The target is a holin from Mudcatvirus, or possibly one domain of it: MNNVAVVTISVAATLAAVGIRKQIKDYLRYKKIKKLTDDMMEVLGNESWTEHWDVETKIDFVMEGLSNLLDTAMDKK

The starting antibody Fv, with each chain numbered sequentially: VH: EVQLQQSGADLVKPGASVKLSCTASGFTFGSFYFHWVKQRPEQGLEWIGRIARATGNTKYDPKFQGKATITTDTSSNTAYLQLSSLTSEDTAVYYCASNTFRIYSALTYWGQGTSVTVSS VL: DIQMTQSPASLSASVGETVTITCRASGNVHNYLAWYQQKQGKSPQLLVYSASNLADGVPSRFSGSGSGTQYSLKINSLQPEDFGSYYCQHAHNSIFTFGGGTKLEIK

In silico complex, binder last:
Amino acid sequence: MNNVAVVTISVAATLAAVGIRKQIKDYLRYKKIKKLTDDMMEVLGNESWTEHWDVETKIDFVMEGLSNLLDTAMDKK
Amino acid sequence: EVQLQQSGADLVKPGASVKLSCTASGFTFGSFYFHWVKQRPEQGLEWIGRIARATGNTKYDPKFQGKATITTDTSSNTAYLQLSSLTSEDTAVYYCASNTFRIYSALTYWGQGTSVTVSS
Amino acid sequence: DIQMTQSPASLSASVGETVTITCRASGNVHNYLAWYQQKQGKSPQLLVYSASNLADGVPSRFSGSGSGTQYSLKINSLQPEDFGSYYCQHAHNSIFTFGGGTKLEIK
Repeated sequence: MNNVAVVTISVAATLAAVGIRKQIKDYLRYKKIKKLTDDMMEVLGNESWTEHWDVETKIDFVMEGLSNLLDTAMDKK
Repeated sequence: EVQLQQSGADLVKPGASVKLSCTASGFTFGSFYFHWVKQRPEQGLEWIGRIARATGNTKYDPKFQGKATITTDTSSNTAYLQLSSLTSEDTAVYYCASNTFRIYSALTYWGQGTSVTVSS
Repeated sequence: DIQMTQSPASLSASVGETVTITCRASGNVHNYLAWYQQKQGKSPQLLVYSASNLADGVPSRFSGSGSGTQYSLKINSLQPEDFGSYYCQHAHNSIFTFGGGTKLEIK
């Protein structure tokens, strides 16, 4: 195998690994967003739980949820 | 998985102040309030208060109004508990803890605790 | 404010026994009640939330029940690792209150 073929194979293997890593990261991000959204909707759908919340607690819940979603969507740690 | 790492033990004099820290790692997802809990030697758990990271809003048990101040640094995922005018009654282990959006009414994650000893 | 009274304050039992710990509230807590286990020198760990839901990884020998002002934690077939302190806790509008605790000791 000549030097050009070795470099070509090495570059292709590197790009495939980067692509696989990206797909795994995107899938994990989607799962996090879906889980958070599902959890928030379950709480909001339970009126017996939330009927005792004052306005500040409702705002805190929404703002914290939005902050988590934004951090996850922007791939922040 | 969320991990809460607390600052190390403190030995302080009466009348002084102390500021404890709690840093969340892996903490971008599903966690809600930071809470602080006090446990005196051989005693039970006492809820101090909590803070929302996104809004900075706090609530305290009335027993700790004027004693405790809870703050956050959102850039480092860190919550702080400041205790003022220390007396021997403040000698305790202090835990940070966190609830989640799904499990709002309970504390799912706990730090390892920080021992504060107030002595002359 | 709602106060939580836990009973008994201490309990001695043998491995294999079934024990029940009770938490009474001074007012209706609407099933927003949790149970925690704390082993000597360790942080508390969540066992039960919303009166009867087991937290992830908690053995099925633990169960929570109750409604209104009276709630119970039951431990079937007590194991050596179950000895320690147990706390109930209620939540209202993001404000938490703990019971006084129950120390479970080996007989």

Every structure and binding effect here comes from computation, and none has been tested by experiment.

Round 1. Heavy-chain R102, in CDR-H3, packs against target D39 and forms a salt bridge with target E42. Does the antibody bind better with R102M?

Prediction: No, about the same, and the starting design remains the current lead. Methionine rests against target D39, E42 and W49. The added packing may offset the lost salt bridge.

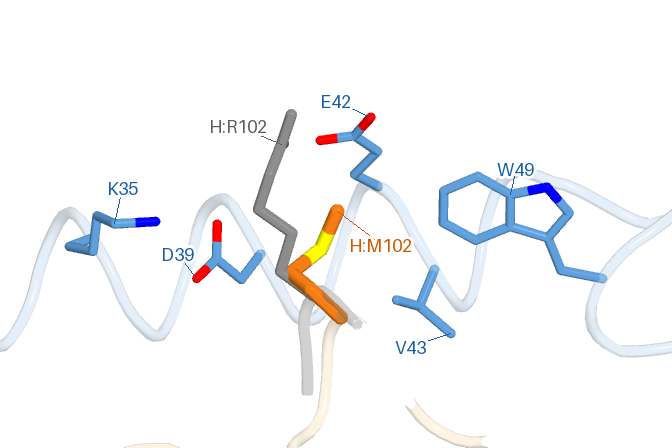
Heavy-chain R102M near target D39, E42 and W49, with the old side chain gray, the new one orange and target residues blue. Only one of the repeated predictions is pictured each time, with dashes for its possible hydrogen bonds; the description keeps to bonds found in a majority of the models.

Round 2. Light-chain Y32, in CDR-L1, leans on target W49 and hydrogen-bonds to the backbone of target S48 and W49. Does the Y32M variant lose affinity?

Prediction: No, it gains affinity and becomes the current lead. Methionine gives up the hydrogen bonds but stays against W49. Elsewhere, heavy-chain Y104 reaches target V43, while heavy-chain R102 loses its salt bridge. A slender, flexible side chain may fit the tryptophan more comfortably.

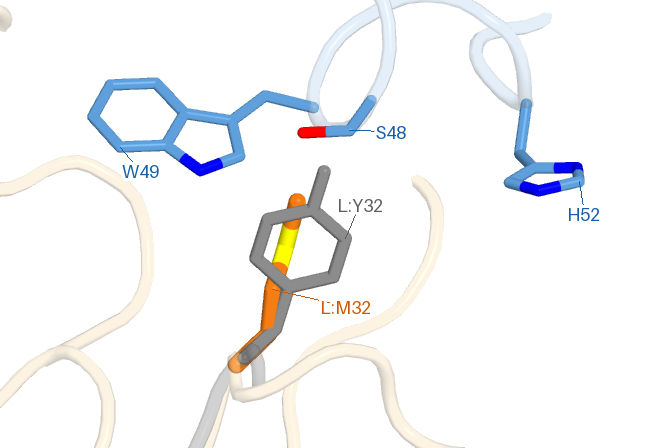
Light-chain Y32M beside target S48, W49 and H52.

Round 3. Heavy-chain F101, in CDR-H3, sits among target L36, M40, F61, E64 and G65. What is the verdict on F101K?

Prediction: Strongly detrimental, so F101 stays. The variant cannot be placed reliably on the target, leaving its contacts unknown. A charged lysine probably suits this largely hydrophobic patch poorly.

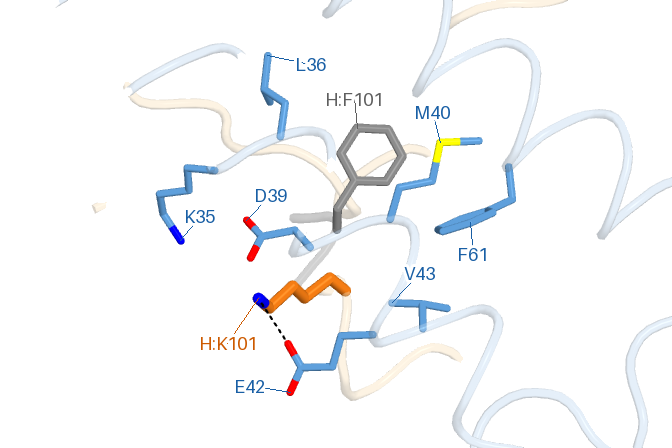
Heavy-chain F101K with nearby target residues, including L36, M40 and F61.

Round 4. Heavy-chain T28, in CDR-H1, touches target K77 and makes a backbone hydrogen bond to target N68. Heavy-chain R50, in CDR-H2, forms a salt bridge with target D60. Does T28D + R50K leave binding intact?

Prediction: No, it impairs binding, and both mutations are dropped. Aspartate finds no stable partner, and lysine only grazes D60. The shorter lysine may be unable to replace arginine's salt bridge, but either mutation could be responsible.

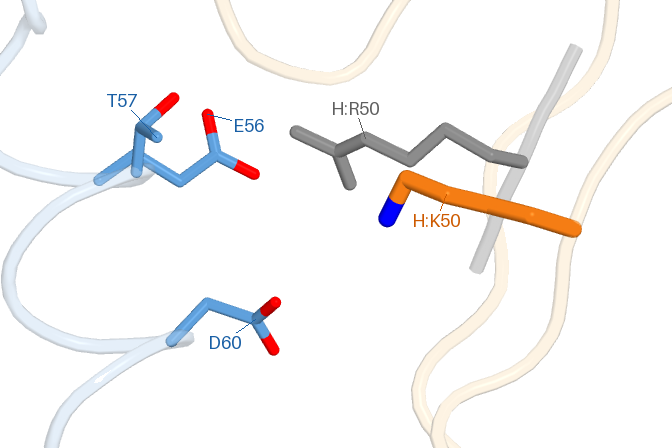
Heavy-chain R50K near target E56, T57 and D60.

Round 5. Heavy-chain F32, in CDR-H1, lies against target D60, F61 and E64. Does F32W improve binding?

Prediction: No, binding is worse, and F32 is retained. Tryptophan keeps those partners, reaches target W53 and T57, and hydrogen-bonds to the D60 backbone. These gains do not explain the decline, though the larger ring may crowd the site.

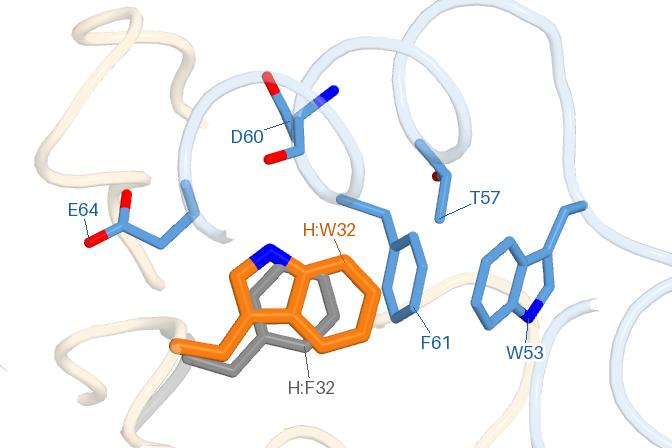
Heavy-chain F32W among target W53, T57, D60, F61 and E64.

Round 6. Heavy-chain T55, in CDR-H2, hydrogen-bonds to target D60 and packs against both it and target M63. Does the T55H variant lose affinity?

Prediction: Yes, affinity is lost, so the current lead stands. Histidine keeps these interactions and adds hydrogen bonds to target E64. However, heavy-chain G30 loses its hydrogen bond to target N68, and heavy-chain F32 leaves target F61 and E64. Accommodating the ring seems to cost CDR-H1 some of its grip.

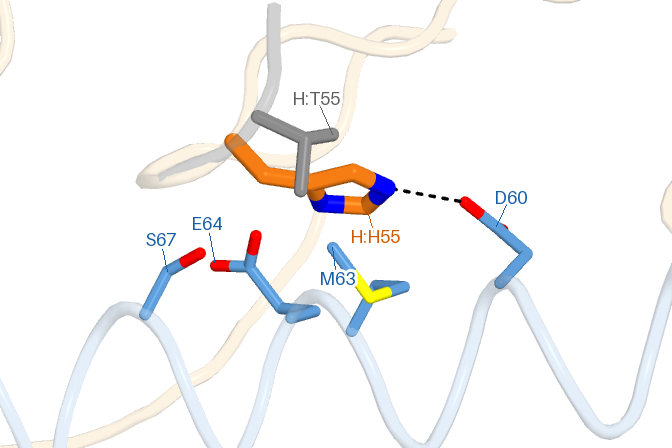
Heavy-chain T55H near target D60, M63 and E64, with the old binder laid onto the new pose.

Round 7. Heavy-chain S105, in CDR-H3, has no consistent target contact, and light-chain H30, in CDR-L1, only brushes target H52. What is the verdict on S105N + H30Y?

Prediction: Beneficial, and the pair joins the current lead. Tyrosine packs against target S48 and H52 and makes a backbone hydrogen bond to target W49, which the asparagine just skims. Fuller coverage of this patch may explain the gain, although neither mutation is tested alone.

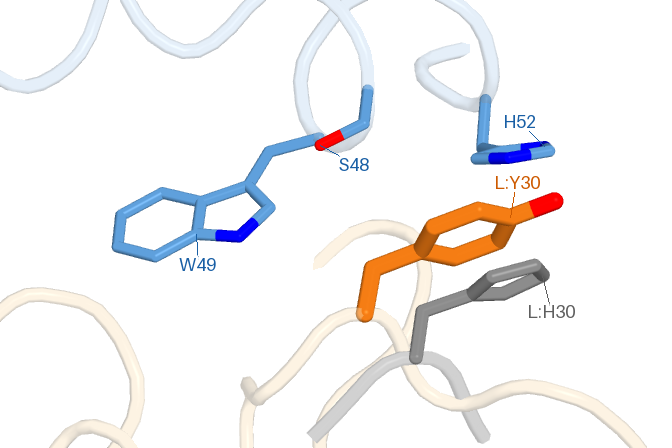
Light-chain H30Y beside target S48, W49 and H52.

Round 8. Heavy-chain T108, in CDR-H3, makes no lasting contact with the target. Does T108S leave binding intact?

Prediction: Yes, essentially untouched, and the current lead keeps T108. Serine also stays clear of the target, so removing a methyl group here probably matters little.

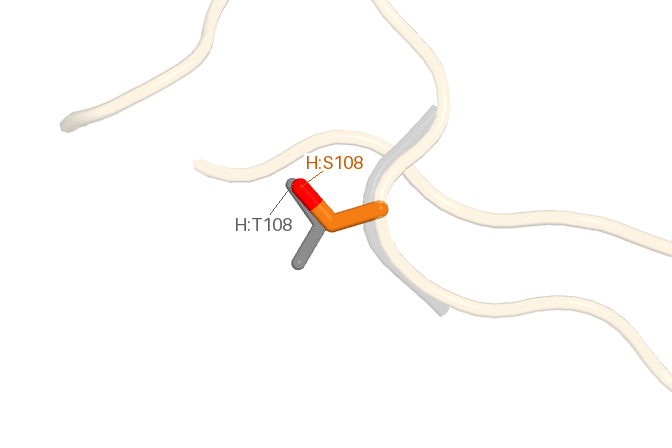
Heavy-chain T108S, with no target residue close enough to be drawn.

Round 9. Light-chain S94, in CDR-L3, lightly touches target T57. Does the antibody bind better with S94N?

Prediction: No, about the same, so the mutation is set aside. Asparagine is just as marginal against T57. Heavy-chain Y33 picks up hydrogen bonds to the backbone of target D60 and F61, apparently without net benefit.

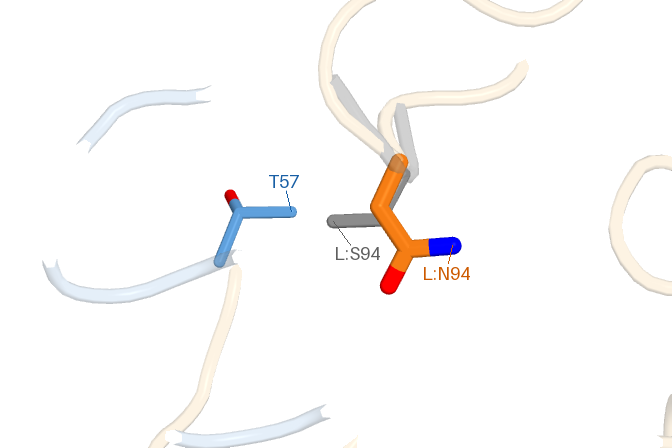
Light-chain S94N near target T57.

Round 10. Heavy-chain N105 makes only glancing contact with target W49. Does the N105I variant lose affinity?

Prediction: Yes, affinity falls, and N105 stays. Isoleucine does pack against W49, but heavy-chain F29 loses touch with target N68. A branched hydrophobic side chain here may shift the fit at a cost elsewhere.

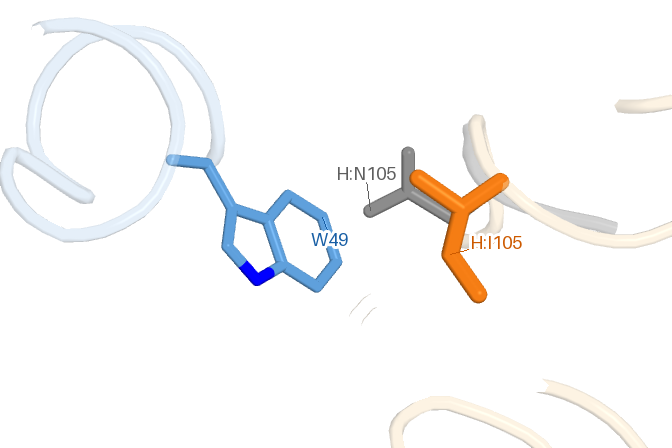
Heavy-chain N105I beside target W49.

Round 11. Heavy-chain F32 rests on target D60, F61 and E64, while heavy-chain R53, in CDR-H2, holds E64 through a salt bridge and a backbone hydrogen bond. What is the verdict on F32Y + R53I?

Prediction: Detrimental, and neither is kept. Both new residues merely graze E64, and heavy-chain F29 and G30 lose their hold on target N68. The added hydroxyl may fit poorly, and isoleucine cannot form a salt bridge, but their effects cannot be separated.

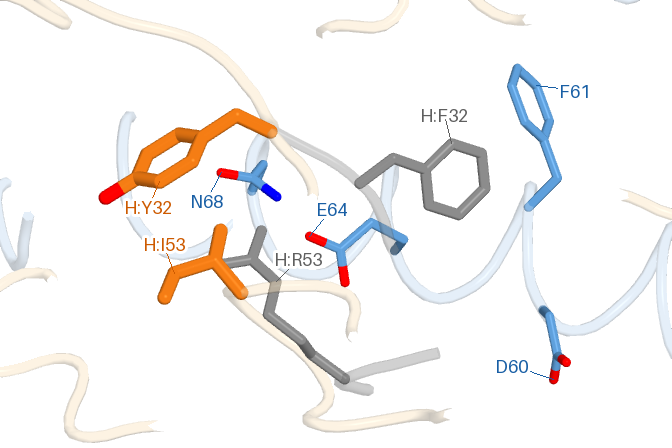
Heavy-chain F32Y + R53I near target D60, F61, E64 and N68.

Round 12. Light-chain S94 still sits at the fringe of target T57. Does S94A leave binding intact?

Prediction: Yes, and it improves it, giving a new current lead. Alanine has the same faint contact with T57, so the contacts do not explain the gain. Since asparagine is neutral here, a small nonpolar residue may suit the loop better than a polar one.

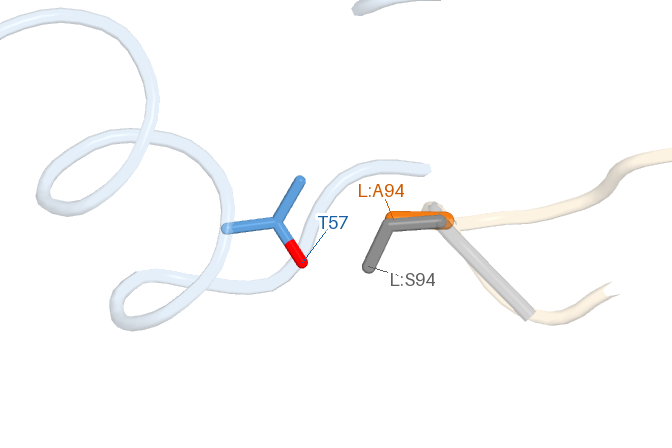
Light-chain S94A near target T57.

Round 13. Heavy-chain T55 hydrogen-bonds to target D60 and nestles against D60 and M63. Does the antibody bind better with T55V?

Prediction: No, far worse, and T55 is retained. Valine keeps M63 and makes a backbone hydrogen bond to target E64, but loses D60. CDR-H1 contacts with target N68 also rearrange. Valine has nearly threonine's shape, which points to the missing hydroxyl. Histidine keeps the D60 bond yet also falls short, so size probably matters too.

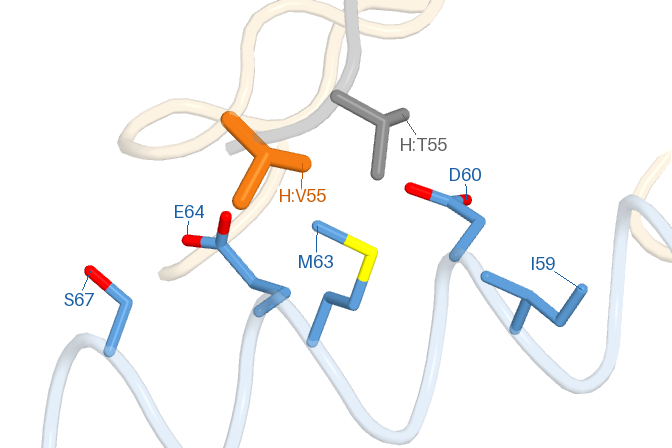
Heavy-chain T55V near target D60, M63 and E64.

Round 14. Light-chain M32 lies against target W49. Does the M32L variant lose affinity?

Prediction: Yes, affinity is lost, so methionine stays. Leucine still packs against W49, but heavy-chain F27, F29 and F32 lose contact with target K32, N68 and D60, respectively. Methionine outperforms both tyrosine and leucine, suggesting that its unbranched, flexible shape matters beyond hydrophobicity alone.

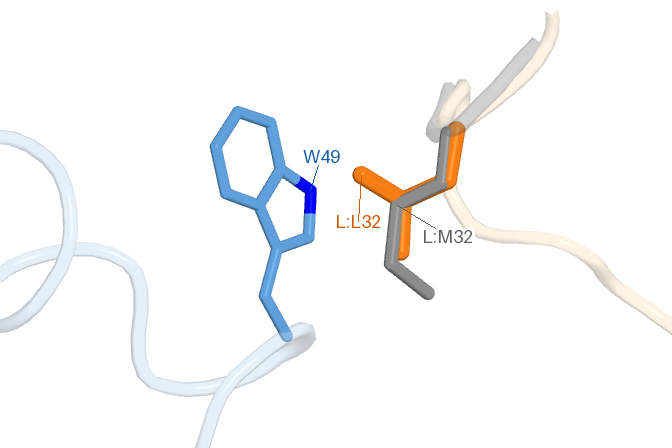
Light-chain M32L beside target W49.

Round 15. Heavy-chain Y104, in CDR-H3, packs against target V43, W53 and F61. What is the verdict on Y104F?

Prediction: Neutral, and the current lead keeps tyrosine. Phenylalanine meets the same hydrophobic partners, so the ring appears to do the work and the hydroxyl seems dispensable.

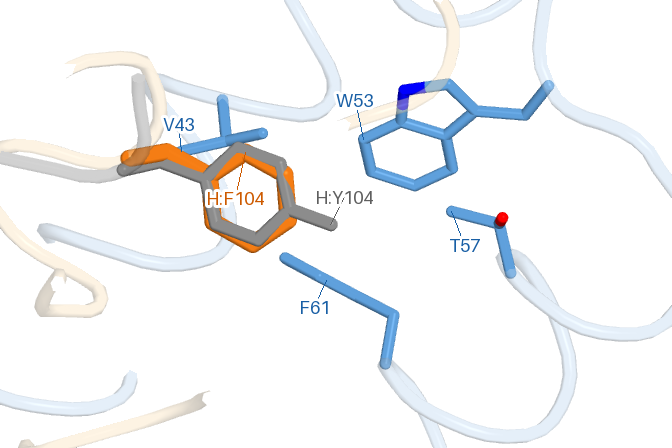
Heavy-chain Y104F among target V43, W53, T57 and F61.

Round 16. Heavy-chain Y33, in CDR-H1, rests against target D60. Does Y33L leave binding intact?

Prediction: No, it impairs binding and is discarded. Leucine makes no steady contact with the target. Heavy-chain Y104 also slips off target F61, and light-chain Y30 off target S48. The tyrosine ring may both cover D60 and support the surrounding loops.

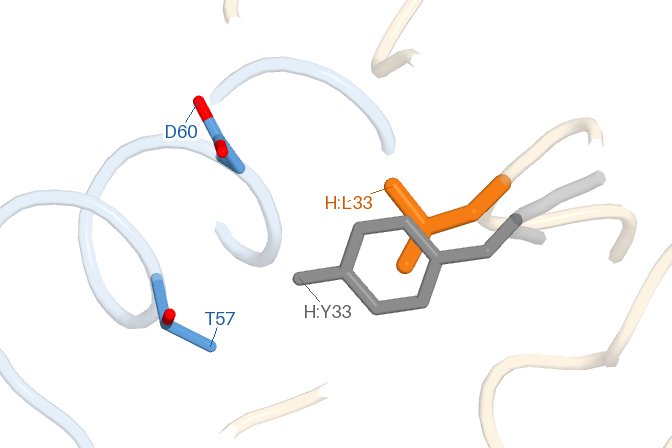
Heavy-chain Y33L near target T57 and D60.

Round 17. Heavy-chain R53 makes a backbone hydrogen bond to target E64, and light-chain S50, in CDR-L2, brushes target W49. Does the antibody bind better with R53I + S50G?

Prediction: No, worse, and the current lead is unchanged. Isoleucine hardly reaches E64, glycine has no stable contact, and heavy-chain F29 leaves target L36 and N68. Both pairs containing R53I decline, which suggests that arginine suits this acidic neighborhood better, though R53I is never isolated.

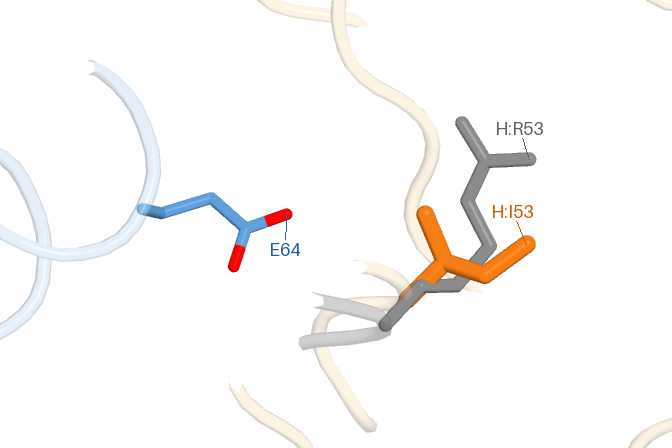
Heavy-chain R53I near target E64, with the old binder laid onto the new pose.

Round 18. Heavy-chain Y33 still packs against target D60. Does the Y33M variant lose affinity?

Prediction: Yes, a great deal, and Y33 stays. Methionine only skims D60, while heavy-chain F27 loses target K32 and light-chain Y30 loses target S48. As with leucine, an aliphatic side chain seems a poor substitute for tyrosine, though the contacts do not show why methionine costs so much.

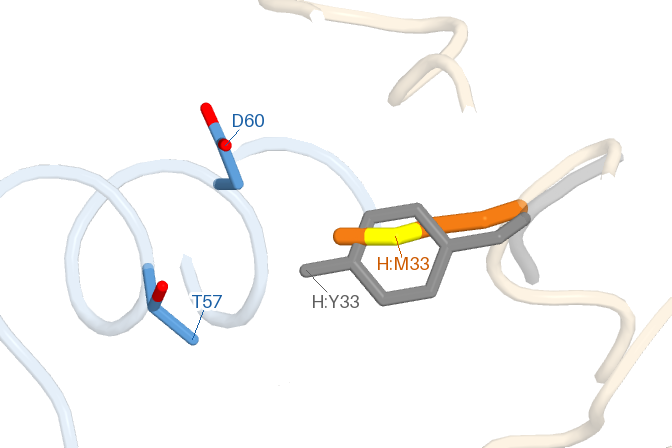
Heavy-chain Y33M near target T57 and D60.

Which design is best overall? It is the lead from round 12, carrying heavy-chain S105N and light-chain H30Y + Y32M + S94A. It is predicted to bind far better than the starting design, with moderate confidence in the modeled interface.

Its sequence is: VH: EVQLQQSGADLVKPGASVKLSCTASGFTFGSFYFHWVKQRPEQGLEWIGRIARATGNTKYDPKFQGKATITTDTSSNTAYLQLSSLTSEDTAVYYCASNTFRIYNALTYWGQGTSVTVSS VL: DIQMTQSPASLSASVGETVTITCRASGNVYNMLAWYQQKQGKSPQLLVYSASNLADGVPSRFSGSGSGTQYSLKINSLQPEDFGSYYCQHAHNAIFTFGGGTKLEIK

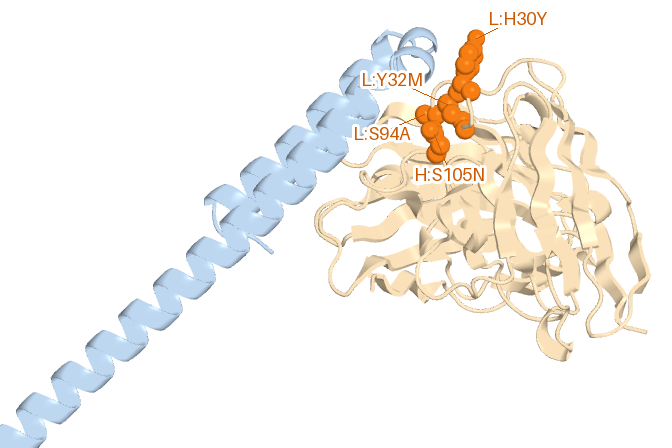
The final complex, with the target pale blue, the binder pale orange and side chains that differ from the start as orange spheres.

What does this target want from a binder? The predictions favor aromatic rings on its hydrophobic helical surface: heavy-chain F101 against target L36, M40 and F61, and tyrosine or phenylalanine at heavy-chain 104 against target V43, W53 and F61. Heavy-chain F29 covers target K32, L36 and N68, while heavy-chain F32 and Y33 lie against target D60.

The acidic stretch favors polar partners. Heavy-chain R50, T55 and N57 converge on target D60, with the small, hydroxyl-bearing threonine looking especially important. Heavy-chain R53 and A54 hold target E64 through backbone hydrogen bonds, heavy-chain K59 pairs with target D54 and E56, and light-chain N93 hydrogen-bonds to target D54 and T57.

Around target W49 and H52, the models prefer flexible methionine at light-chain 32, together with the pairing of light-chain Y30 and heavy-chain N105. They also favor alanine at light-chain 94, and tolerate methionine at heavy-chain 102 and serine at heavy-chain 108.

In the heavy chain, the predictions argue most strongly against lysine at 101, valine at 55 and methionine at 33. They also discourage leucine at 33, bulkier rings at 32, histidine at 55 and isoleucine at 105, as well as leucine at light-chain 32. Extra local contacts are no guarantee of better predicted binding, particularly when they come with losses elsewhere in the interface.